The target was a GCN5-related N-acetyltransferase from Gemmatimonadaceae, with this sequence: MHDADDVARLLAAAGARLAADGFRNWIPPYPIERVRRDAAERELWLVREDDVPVATYTLATSPPRPYDPSPWPDPALPAVYLNRLAVDPARQGAGLGAWCLSAIDERAAALGARAVRCDVLCENGALRRFYERRGYVAHGERAHSGWTFTCYERRLR

The starting binder was this nanobody, numbered sequentially along its chain: QVQLQESGGGLVQPGGSLRLSCAASGSFLRIYESGWYRQTPGNQRELVATITSSGDTNYADSLKGRFTISRENAENTVYLQMNSLKPEDTAIYYCKYYLLVGEGILEIYWGQGTQVTVSS

In silico complex, binder last:
């Protein structure tokens, strides 16, 4: 309950920052009702620093929307699907996003996954470079709600 | 609640050594990562070293070879061995922990800081 409010606030702030940078794919803000559904049906993660919420991300072993056709070299490979990785805009550039990806790798491995998969707005070059520097590889694109996303996969060792 | 206890700082001559320690105690499920950062007046905290739960270490390039991070799992304690200390290593040193404290809840805690002063 309290955590859902904090998550919704982080997502809205991150979405507003993306919109200020020209990327409006998180507008309107992700509804708190969907945050609560994710908390019940997926793995909703919250990161706090000295009791202040600073990041959130959502994990699952199935994508919220099936890929058709699948972009993955091995669609049957056990994978974790990462959605809505958001860092408090006031803390961006301090490495928290990269750290979250390392924690996600550890959680994905604990779930028996051999890959982490996510979608990035194709025109957001900075965000694409963020993932690519972290070993994520592009495997095609897909459209959703008028937006085109590059599909990324990081293989775990 | 989680508490961090830092120790090992102080005054040392150039070329000397110090060993910093930081023990984590309180309510948490496990440690994801711990590390050391340092800060001089007027500057942002900078990375010194980190160590993951699997034992993987990372160091700031300028400090590689002089500083060694390690941990003691039984006591939830991270250490920084600092050798060949130089006046430019003078700073406040902070430990940092990334902790799993509940299902889907990660907490980042900073220590209070310990002064290291290198002067002759």
């Amino acid at each position: 309950m309290h955590d859902a409010d904090d998550v919704a606030r982080l997502l809205a702030a991150a979405g507003a920052r993306l919109a200020a940078d020209g990327f409006r794919n998180w507008i309107p803000p992700y509804p708190i009702e969907r945050v609560r559904r994710d908390a019940a049906e997926r793995e909703l993660w919250l990161v706090r620093e000295d009791d202040v919420p600073v990041a959130t991300y959502t994990l699952a072993t199935s994508p919220p929307r099936p890929y058709d056709p699948s972009p993955w070299p091995d669609p049957a490979l056990p994978a974790v699907y990462l959605n809505r990785l958001a860092v408090d805009p006031a803390r961006q550039g301090a490495g928290l996003g990269a750290w979250c990806l390392s924690a996600i790798d550890e959680r994905a491995a604990a779930l028996g996954a051999r890959a982490v998969r996510c979608d990035v707005l194709c025109e957001n070059g900075a965000l694409r470079r963020f993932y690519e520097r972290r070993g994520y590889v592009a495997h095609g694109e897909r459209a959703h709600s008028g937006w085109t996303f590059t599909c990324y996969e990081r293989r775990l060792r | 609640q989680v508490q961090l206890q830092e120790s090992g700082g102080g005054l040392v001559q150039p070329g000397g050594s110090l060993r910093l320690s930081c023990a984590a105690s309180g309510s948490f499920l496990r440690i994801y990562e711990s590390g050391w950062y340092r800060q001089t007046p007027g500057n942002q905290r900078e990375l010194v070293a980190t160590i993951t739960s699997s034992g993987d270490t990372n160091y700031a390039d300028s400090l590689k070879g002089r500083f060694t991070i390690s941990r003691e799992n039984a006591e939830n304690t991270v250490y920084l061995q600092m050798n060949s200390l130089k006046p430019e290593d003078t700073a406040i040193y902070y430990c940092k922990y990334y902790l799993l404290v509940g299902e889907g809840i990660l907490e980042i805690y900073w220590g209070q800081g310990t002064q290291v002063t290198v002067s002759s």

Every structure and every effect on binding here was predicted by a model, and none was measured in a laboratory.

The first variant made the substitutions Y32I and L106Y. The binder's Tyr32, in CDR1, rested against target Trp99 and Ala103. Its Leu106, in CDR3, touched target Trp45, Val47 and Trp99 and formed backbone hydrogen bonds with Leu46 and Arg48 on a target strand. The model suggested that affinity stayed about where it was, so the starting design remained the running best. Ile32 made no steady contact and binder Arg30 lost its salt bridge to target Glu106, but Tyr106 kept leucine's contacts and reached target Ala103, perhaps offsetting the losses.

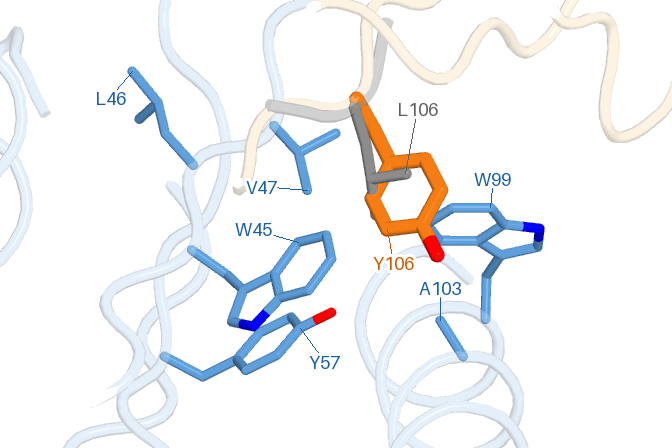
L106Y is shown near target Trp45, Val47, Trp99 and Ala103, with the old side chain gray, the new one orange and target residues blue. In every panel, a dashed line is a polar contact in that particular model; the description keeps to bonds found in a majority of the models.

Next came L100W and I105K in CDR3, where Leu100 lay against target Trp45 and Ile105 against target Leu46. With these installed, the nanobody was predicted to be a far inferior binder. The model could not place it reliably, so contacts offered no explanation.

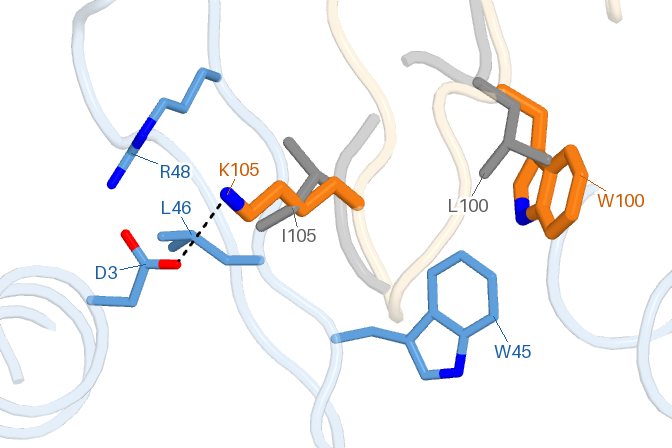
I105K and L100W are shown with target Asp3, Trp45, Leu46 and Arg48.

G104Y and E107Y put tyrosines into CDR3. Gly104 had only a backbone hydrogen bond to target Leu46, while Glu107 formed a salt bridge with target Arg48 but sat near the target's negative Asp51. Predicted affinity improved, and this variant became the running best. Tyr104 kept the backbone bond and added packing against target Glu43 and Trp45. Tyr107 lay along target Arg48 and hydrogen-bonded to Asp51, although binder Ile108 lost a backbone bond to target Asp50. Added packing, relief of charge repulsion, or both may have helped.

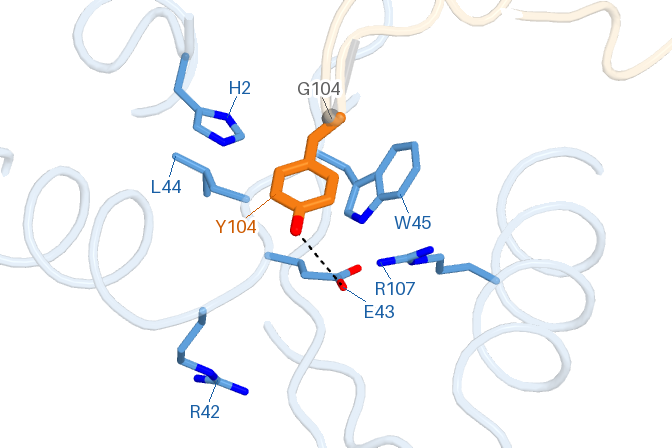
G104Y is shown with target Glu43, Leu44 and Trp45.

The following variant paired E33K with Y107S. The binder's Glu33, in CDR1, hydrogen-bonded to target Trp99, and its Tyr107 engaged target Arg48 and Asp51. In the modelled complex, this was an affinity-reducing change. Lys33 formed a salt bridge with target Glu106, while binder Arg30 and Ser53 lost their bonds to that residue, and Ser107 only grazed target Arg48. New hydrogen bonds from binder Tyr32 and Tyr98 apparently did not make up for the rearrangement.

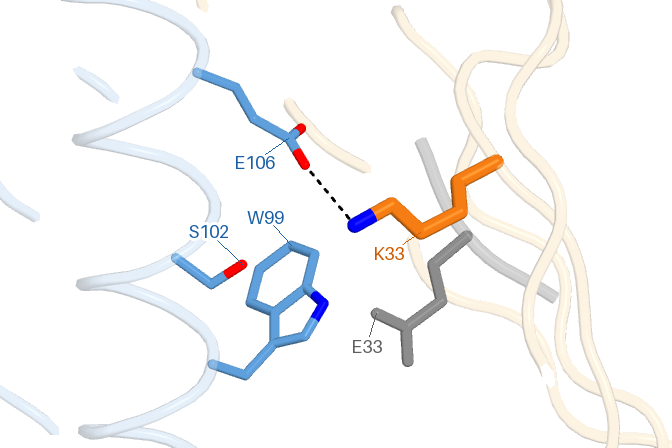
E33K is shown with target Trp99, Ser102 and Glu106.

Y32G, Y104L and L106V each shortened a side chain. Tyr32 had touched Trp99, Ala103 and Glu106 on the target's helix, Tyr104 touched target Glu43 and Trp45, and Leu106 sat between the target's strand and helix. Predicted association was strongly disfavored relative to the running best. Leu104 and Val106 kept the existing partners, but Gly32 had no steady contact, and binder Arg30 and Glu33 lost their bonds to the helix. A loosened CDR1 may have contributed.

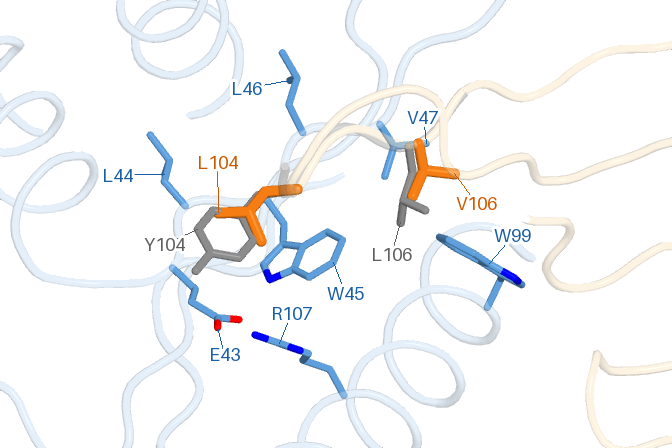
L106V and Y104L are shown with target Glu43, Trp45, Val47 and Trp99.

E33K was then combined with Y98F. Both original residues met target Trp99, Glu33 through a hydrogen bond and Tyr98, in CDR3, through packing. Against the running best, computed affinity was far lower. No dependable binding arrangement emerged, so the effects of the charge reversal and the missing hydroxyl could not be traced.

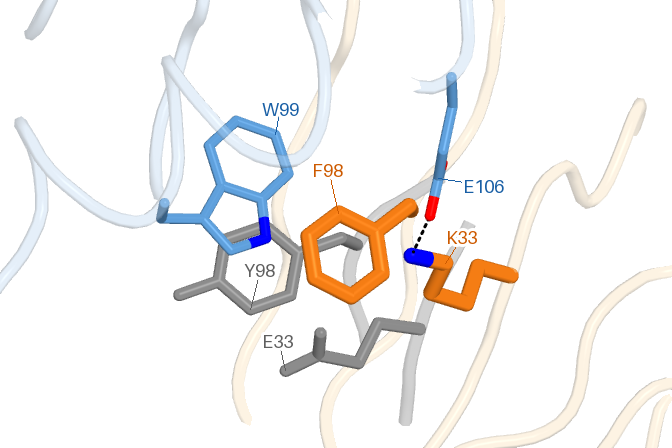
E33K and Y98F are shown with target Trp99 and Glu106.

Y98R and Y107R replaced the tyrosine on target Trp99 and the tyrosine beside target Arg48 and Asp51. The model suggested that this left affinity far lower than before. It found no convincing placement, so any reason is conjecture, but Arg107 would have brought positive charge toward target Arg48, and Arg98 would have put charge into a largely nonpolar contact.

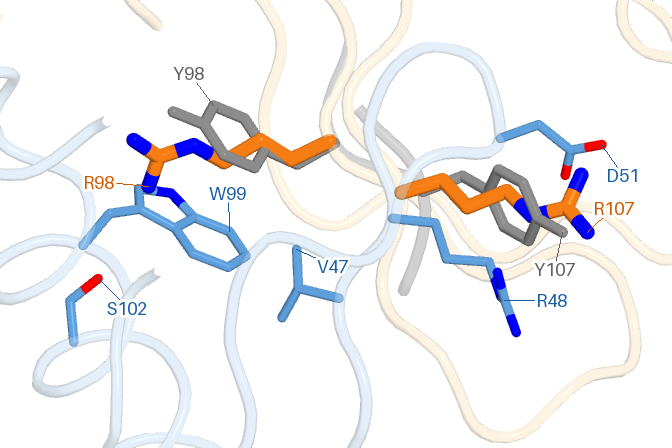
Y107R and Y98R are laid onto the earlier design's pose, near target Arg48, Asp51 and Trp99.

Another variant combined S53L, L100I and Y104R. Ser53, in CDR2, hydrogen-bonded to target Glu106, while Leu100 and Tyr104 both leaned on target Trp45. With these substitutions, the nanobody was expected to be a much poorer binder. Leu53 scarcely reached target Glu106, binder Arg30 lost its salt bridge there, and Ile100 still met target Trp45. Arg104 gained a salt bridge to target Glu43 but also approached the target's Arg107. That repulsion and the lost polar bonds may have outweighed the gain.

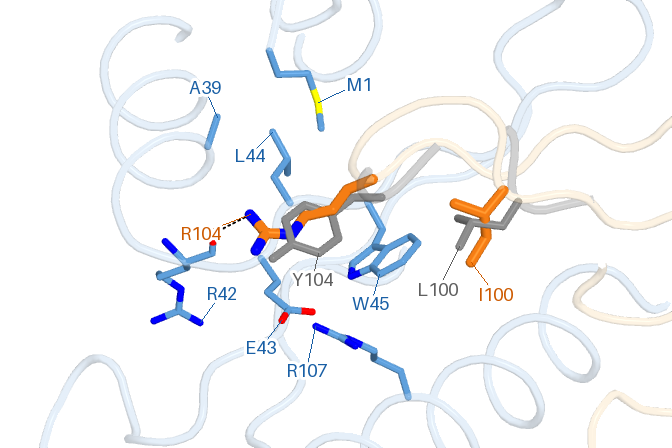
Y104R and L100I are shown with target Glu43, Trp45 and Arg107.

L100I was also tried with E103F. Leu100 touched target Trp45, whereas Glu103, further along CDR3, had no lasting contact. Predicted affinity worsened sharply. The complex was too uncertain to show whether the branching of isoleucine or the new aromatic ring was responsible.

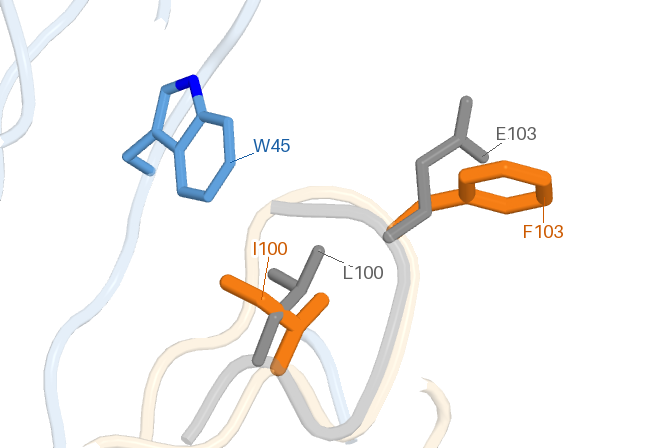
L100I and E103F are shown with target Trp45.

Then came Y98R with I108P. Tyr98 rested on target Trp99, and Ile108, late in CDR3, touched target Val47 and Glu49 while bonding to the backbone of Arg48. For the modelled complex, this was a strongly affinity-reducing change, and no trustworthy pose resulted. Proline lacks a backbone amide hydrogen and could have disrupted the strand pairing, though Arg98 might have been as costly.

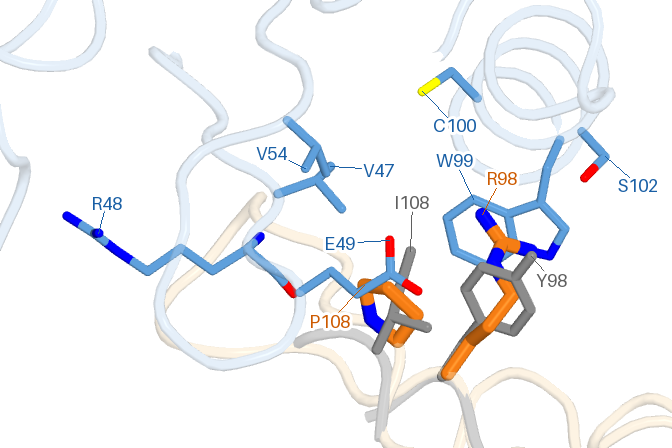
I108P and Y98R are laid onto the earlier design's pose, near target Val47, Arg48, Glu49 and Trp99.

Y98I and L106I changed residues that both touched target Trp99, with Leu106 also meeting target Trp45 and Val47. Association was predicted to be favored over the running best, and both substitutions were carried forward. The isoleucines kept the same partners. Binder Ile108 regained its backbone bond to target Asp50, while binder Tyr32 left target Ala103 and binder Ser53 lost its bond to target Glu106. The contacts did not clearly explain the gain, though isoleucine's preference for extended backbones may have suited these positions.

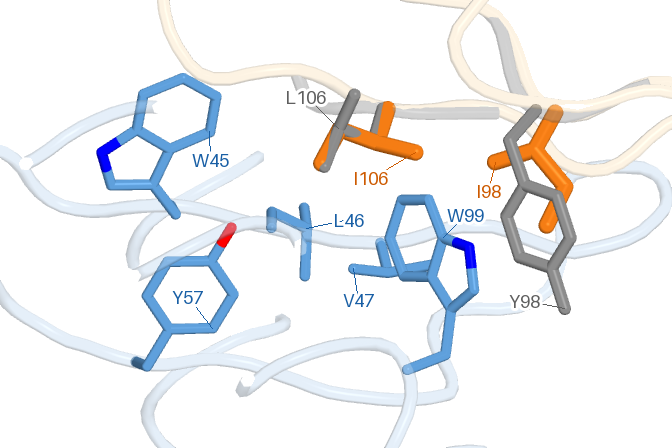
L106I and Y98I are shown with target Trp45, Val47 and Trp99.

On that design, G102A, E103P and I105L altered the middle of CDR3. Gly102 and Glu103 had no steady partners, and Ile105 only brushed target Asp3, Trp45 and Leu46. Computed affinity was higher, making this variant the running best. Leu105 settled against target Leu46, while Ala102 and Pro103 still made no lasting contact. Closer packing or a stiffer loop could have accounted for the improvement.

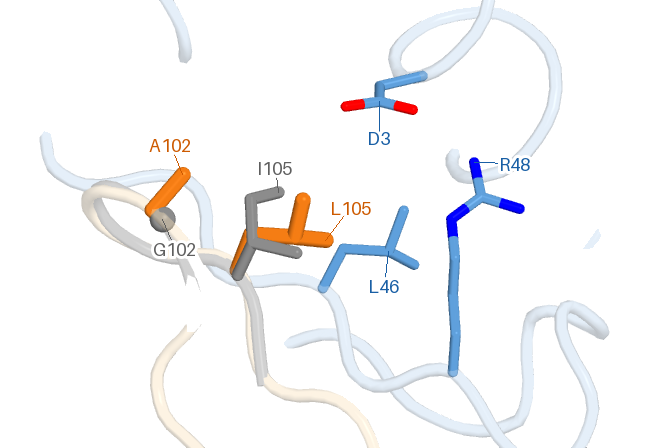
I105L and G102A are shown with target Asp3, Leu46 and Arg48.

E33N, I98D and Y107F followed. By then Glu33 merely skimmed target Trp99, Ile98 packed against it, and Tyr107 touched target Arg48 and hydrogen-bonded to Asp51. The model put affinity far below its previous level and could not settle on a complex. Burying aspartate against tryptophan was one plausible cost, and losing the tyrosine hydroxyl another.

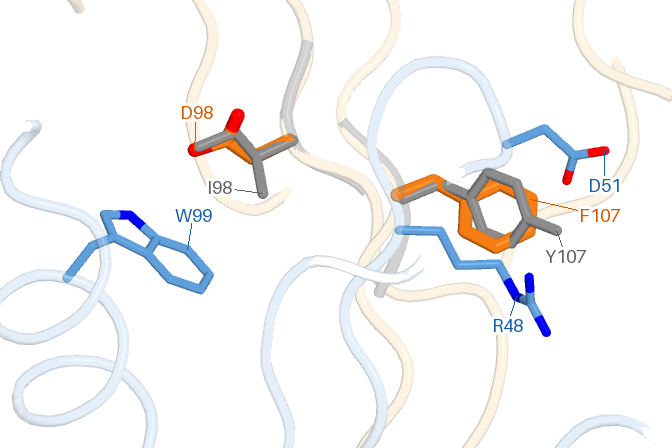
Y107F and I98D are laid onto the earlier design's pose, near target Arg48, Asp51 and Trp99.

The next variant carried Y32G, L105N and I108F. Tyr32 lay on target Trp99, Leu105 on target Leu46, and Ile108 on target Val47 and Glu49. With these in place, the binder was predicted to be far inferior. Asn105 hydrogen-bonded to target Asp3 and Arg48, and Phe108 extended to target Leu96 and Trp99. However, Gly32 held no contact, binder Arg30 lost its salt bridge, and binder Tyr107 traded its hydrogen bond from target Asp51 to Arg48. As with the earlier Y32G variant, a weakened hold on the helix may have mattered.

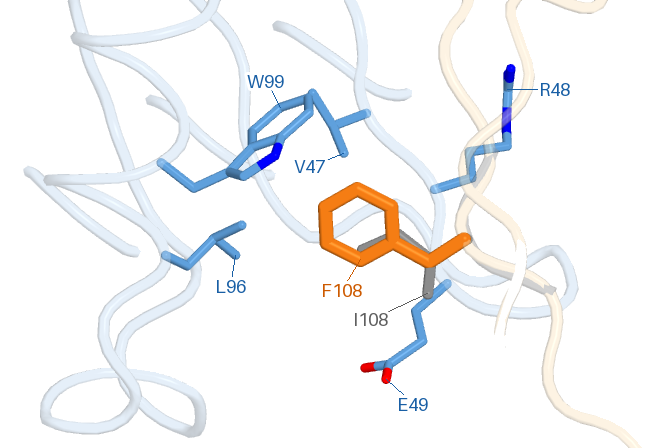
I108F is shown with target Val47, Glu49, Leu96 and Trp99.

L100N and Y104F changed residues that both lay against target Trp45, with Tyr104 also touching target Glu43. In the modelled complex, affinity was roughly maintained, and the running best stood. Asn100 made only glancing contact, while Phe104 kept tyrosine's partners. This suggested that neither the hydroxyl at 104 nor close packing at 100 was essential here.

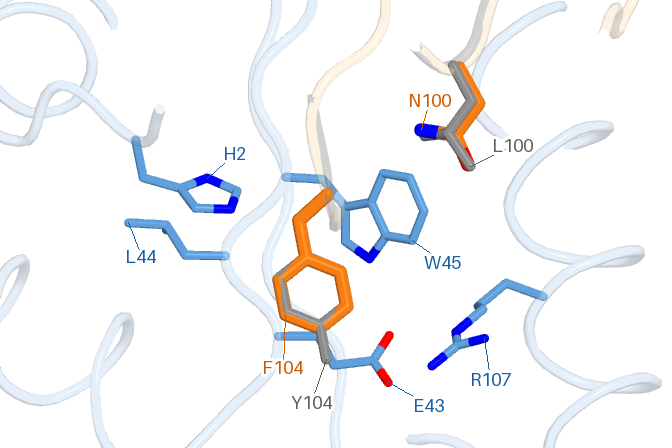
Y104F and L100N are shown with target Glu43, Leu44 and Trp45.

E33L, Y104Q and Y107S came together next. Glu33 lightly touched target Trp99, Tyr104 covered target Glu43 and Trp45, and Tyr107 met target Arg48 and Asp51. The change was predicted to be about affinity-neutral and was not kept. Leu33 and Ser107 hardly touched the target, but Gln104 preserved the packing and added hydrogen bonds to target His2 and the backbone of Leu44. Those bonds may have compensated for the ring lost at 107.

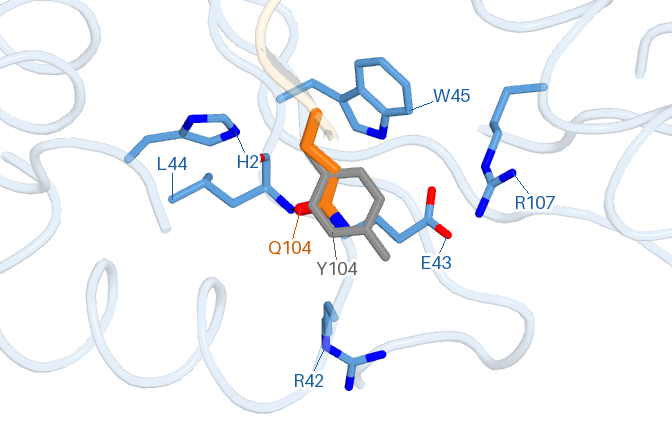
Y104Q is shown with target His2, Glu43, Leu44 and Trp45.

Y104D was paired with the reversion I106L. Tyr104 rested on target Glu43 and Trp45, and Ile106 on target Trp45, Val47 and Trp99. For this binder, predicted association was heavily disfavored relative to the running best. Leu106 kept the same partners, and Asp104 still touched target Trp45 but placed its negative charge near Glu43. Repulsion probably contributed, perhaps along with the loss of isoleucine.

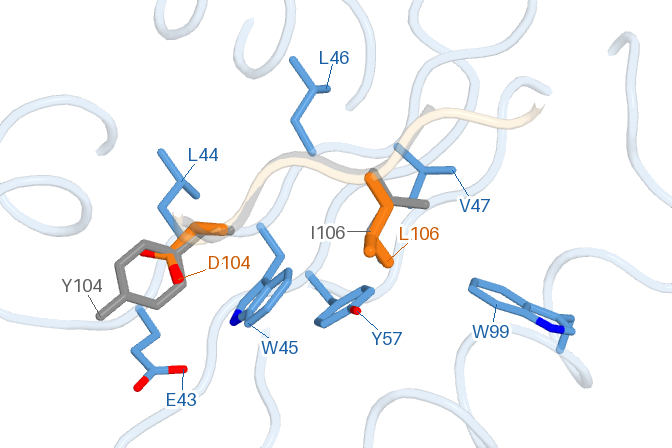
I106L and Y104D are shown with target Glu43, Trp45, Val47 and Trp99.

The best design overall therefore carried Y98I, G102A, E103P, G104Y, I105L, L106I and E107Y. It had a confidently modelled interface and was predicted to bind far better than the starting nanobody.

Its sequence was: QVQLQESGGGLVQPGGSLRLSCAASGSFLRIYESGWYRQTPGNQRELVATITSSGDTNYADSLKGRFTISRENAENTVYLQMNSLKPEDTAIYYCKYILLVAPYLIYIYWGQGTQVTVSS

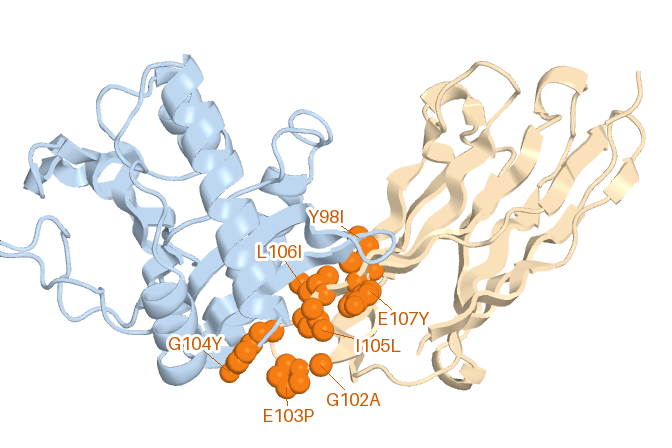
The whole final complex is shown with the target pale blue, the binder pale orange and the side chains that differ from the start as orange spheres.

So what did this target want? The predictions favored a CDR3 whose backbone, at positions 104, 106 and 108, paired with the target strand at Leu46 and Arg48. They favored isoleucines at binder positions 98, 106 and 108 over the nonpolar patch of target Trp45, Val47 and Trp99, and leucine at 105 against target Leu46, preceded by alanine and proline at 102 and 103. Position 104 was suited by an aromatic ring or glutamine across target Glu43 and Trp45, and 107 by tyrosine beside target Arg48 and Asp51. Around that core, binder Tyr32 covered target Trp99, binder Leu100 met target Trp45, binder Arg30 paired with target Glu106, and the framework's Trp110 hydrogen-bonded to target Glu49.

The predictions went against variants with charge at binder positions 98 or 104, positive charge at 33, 105 or 107, glycine at 32, isoleucine or tryptophan at 100, and proline or phenylalanine at 108. Because every variant combined substitutions, each of these preferences remained an inference from changes made together.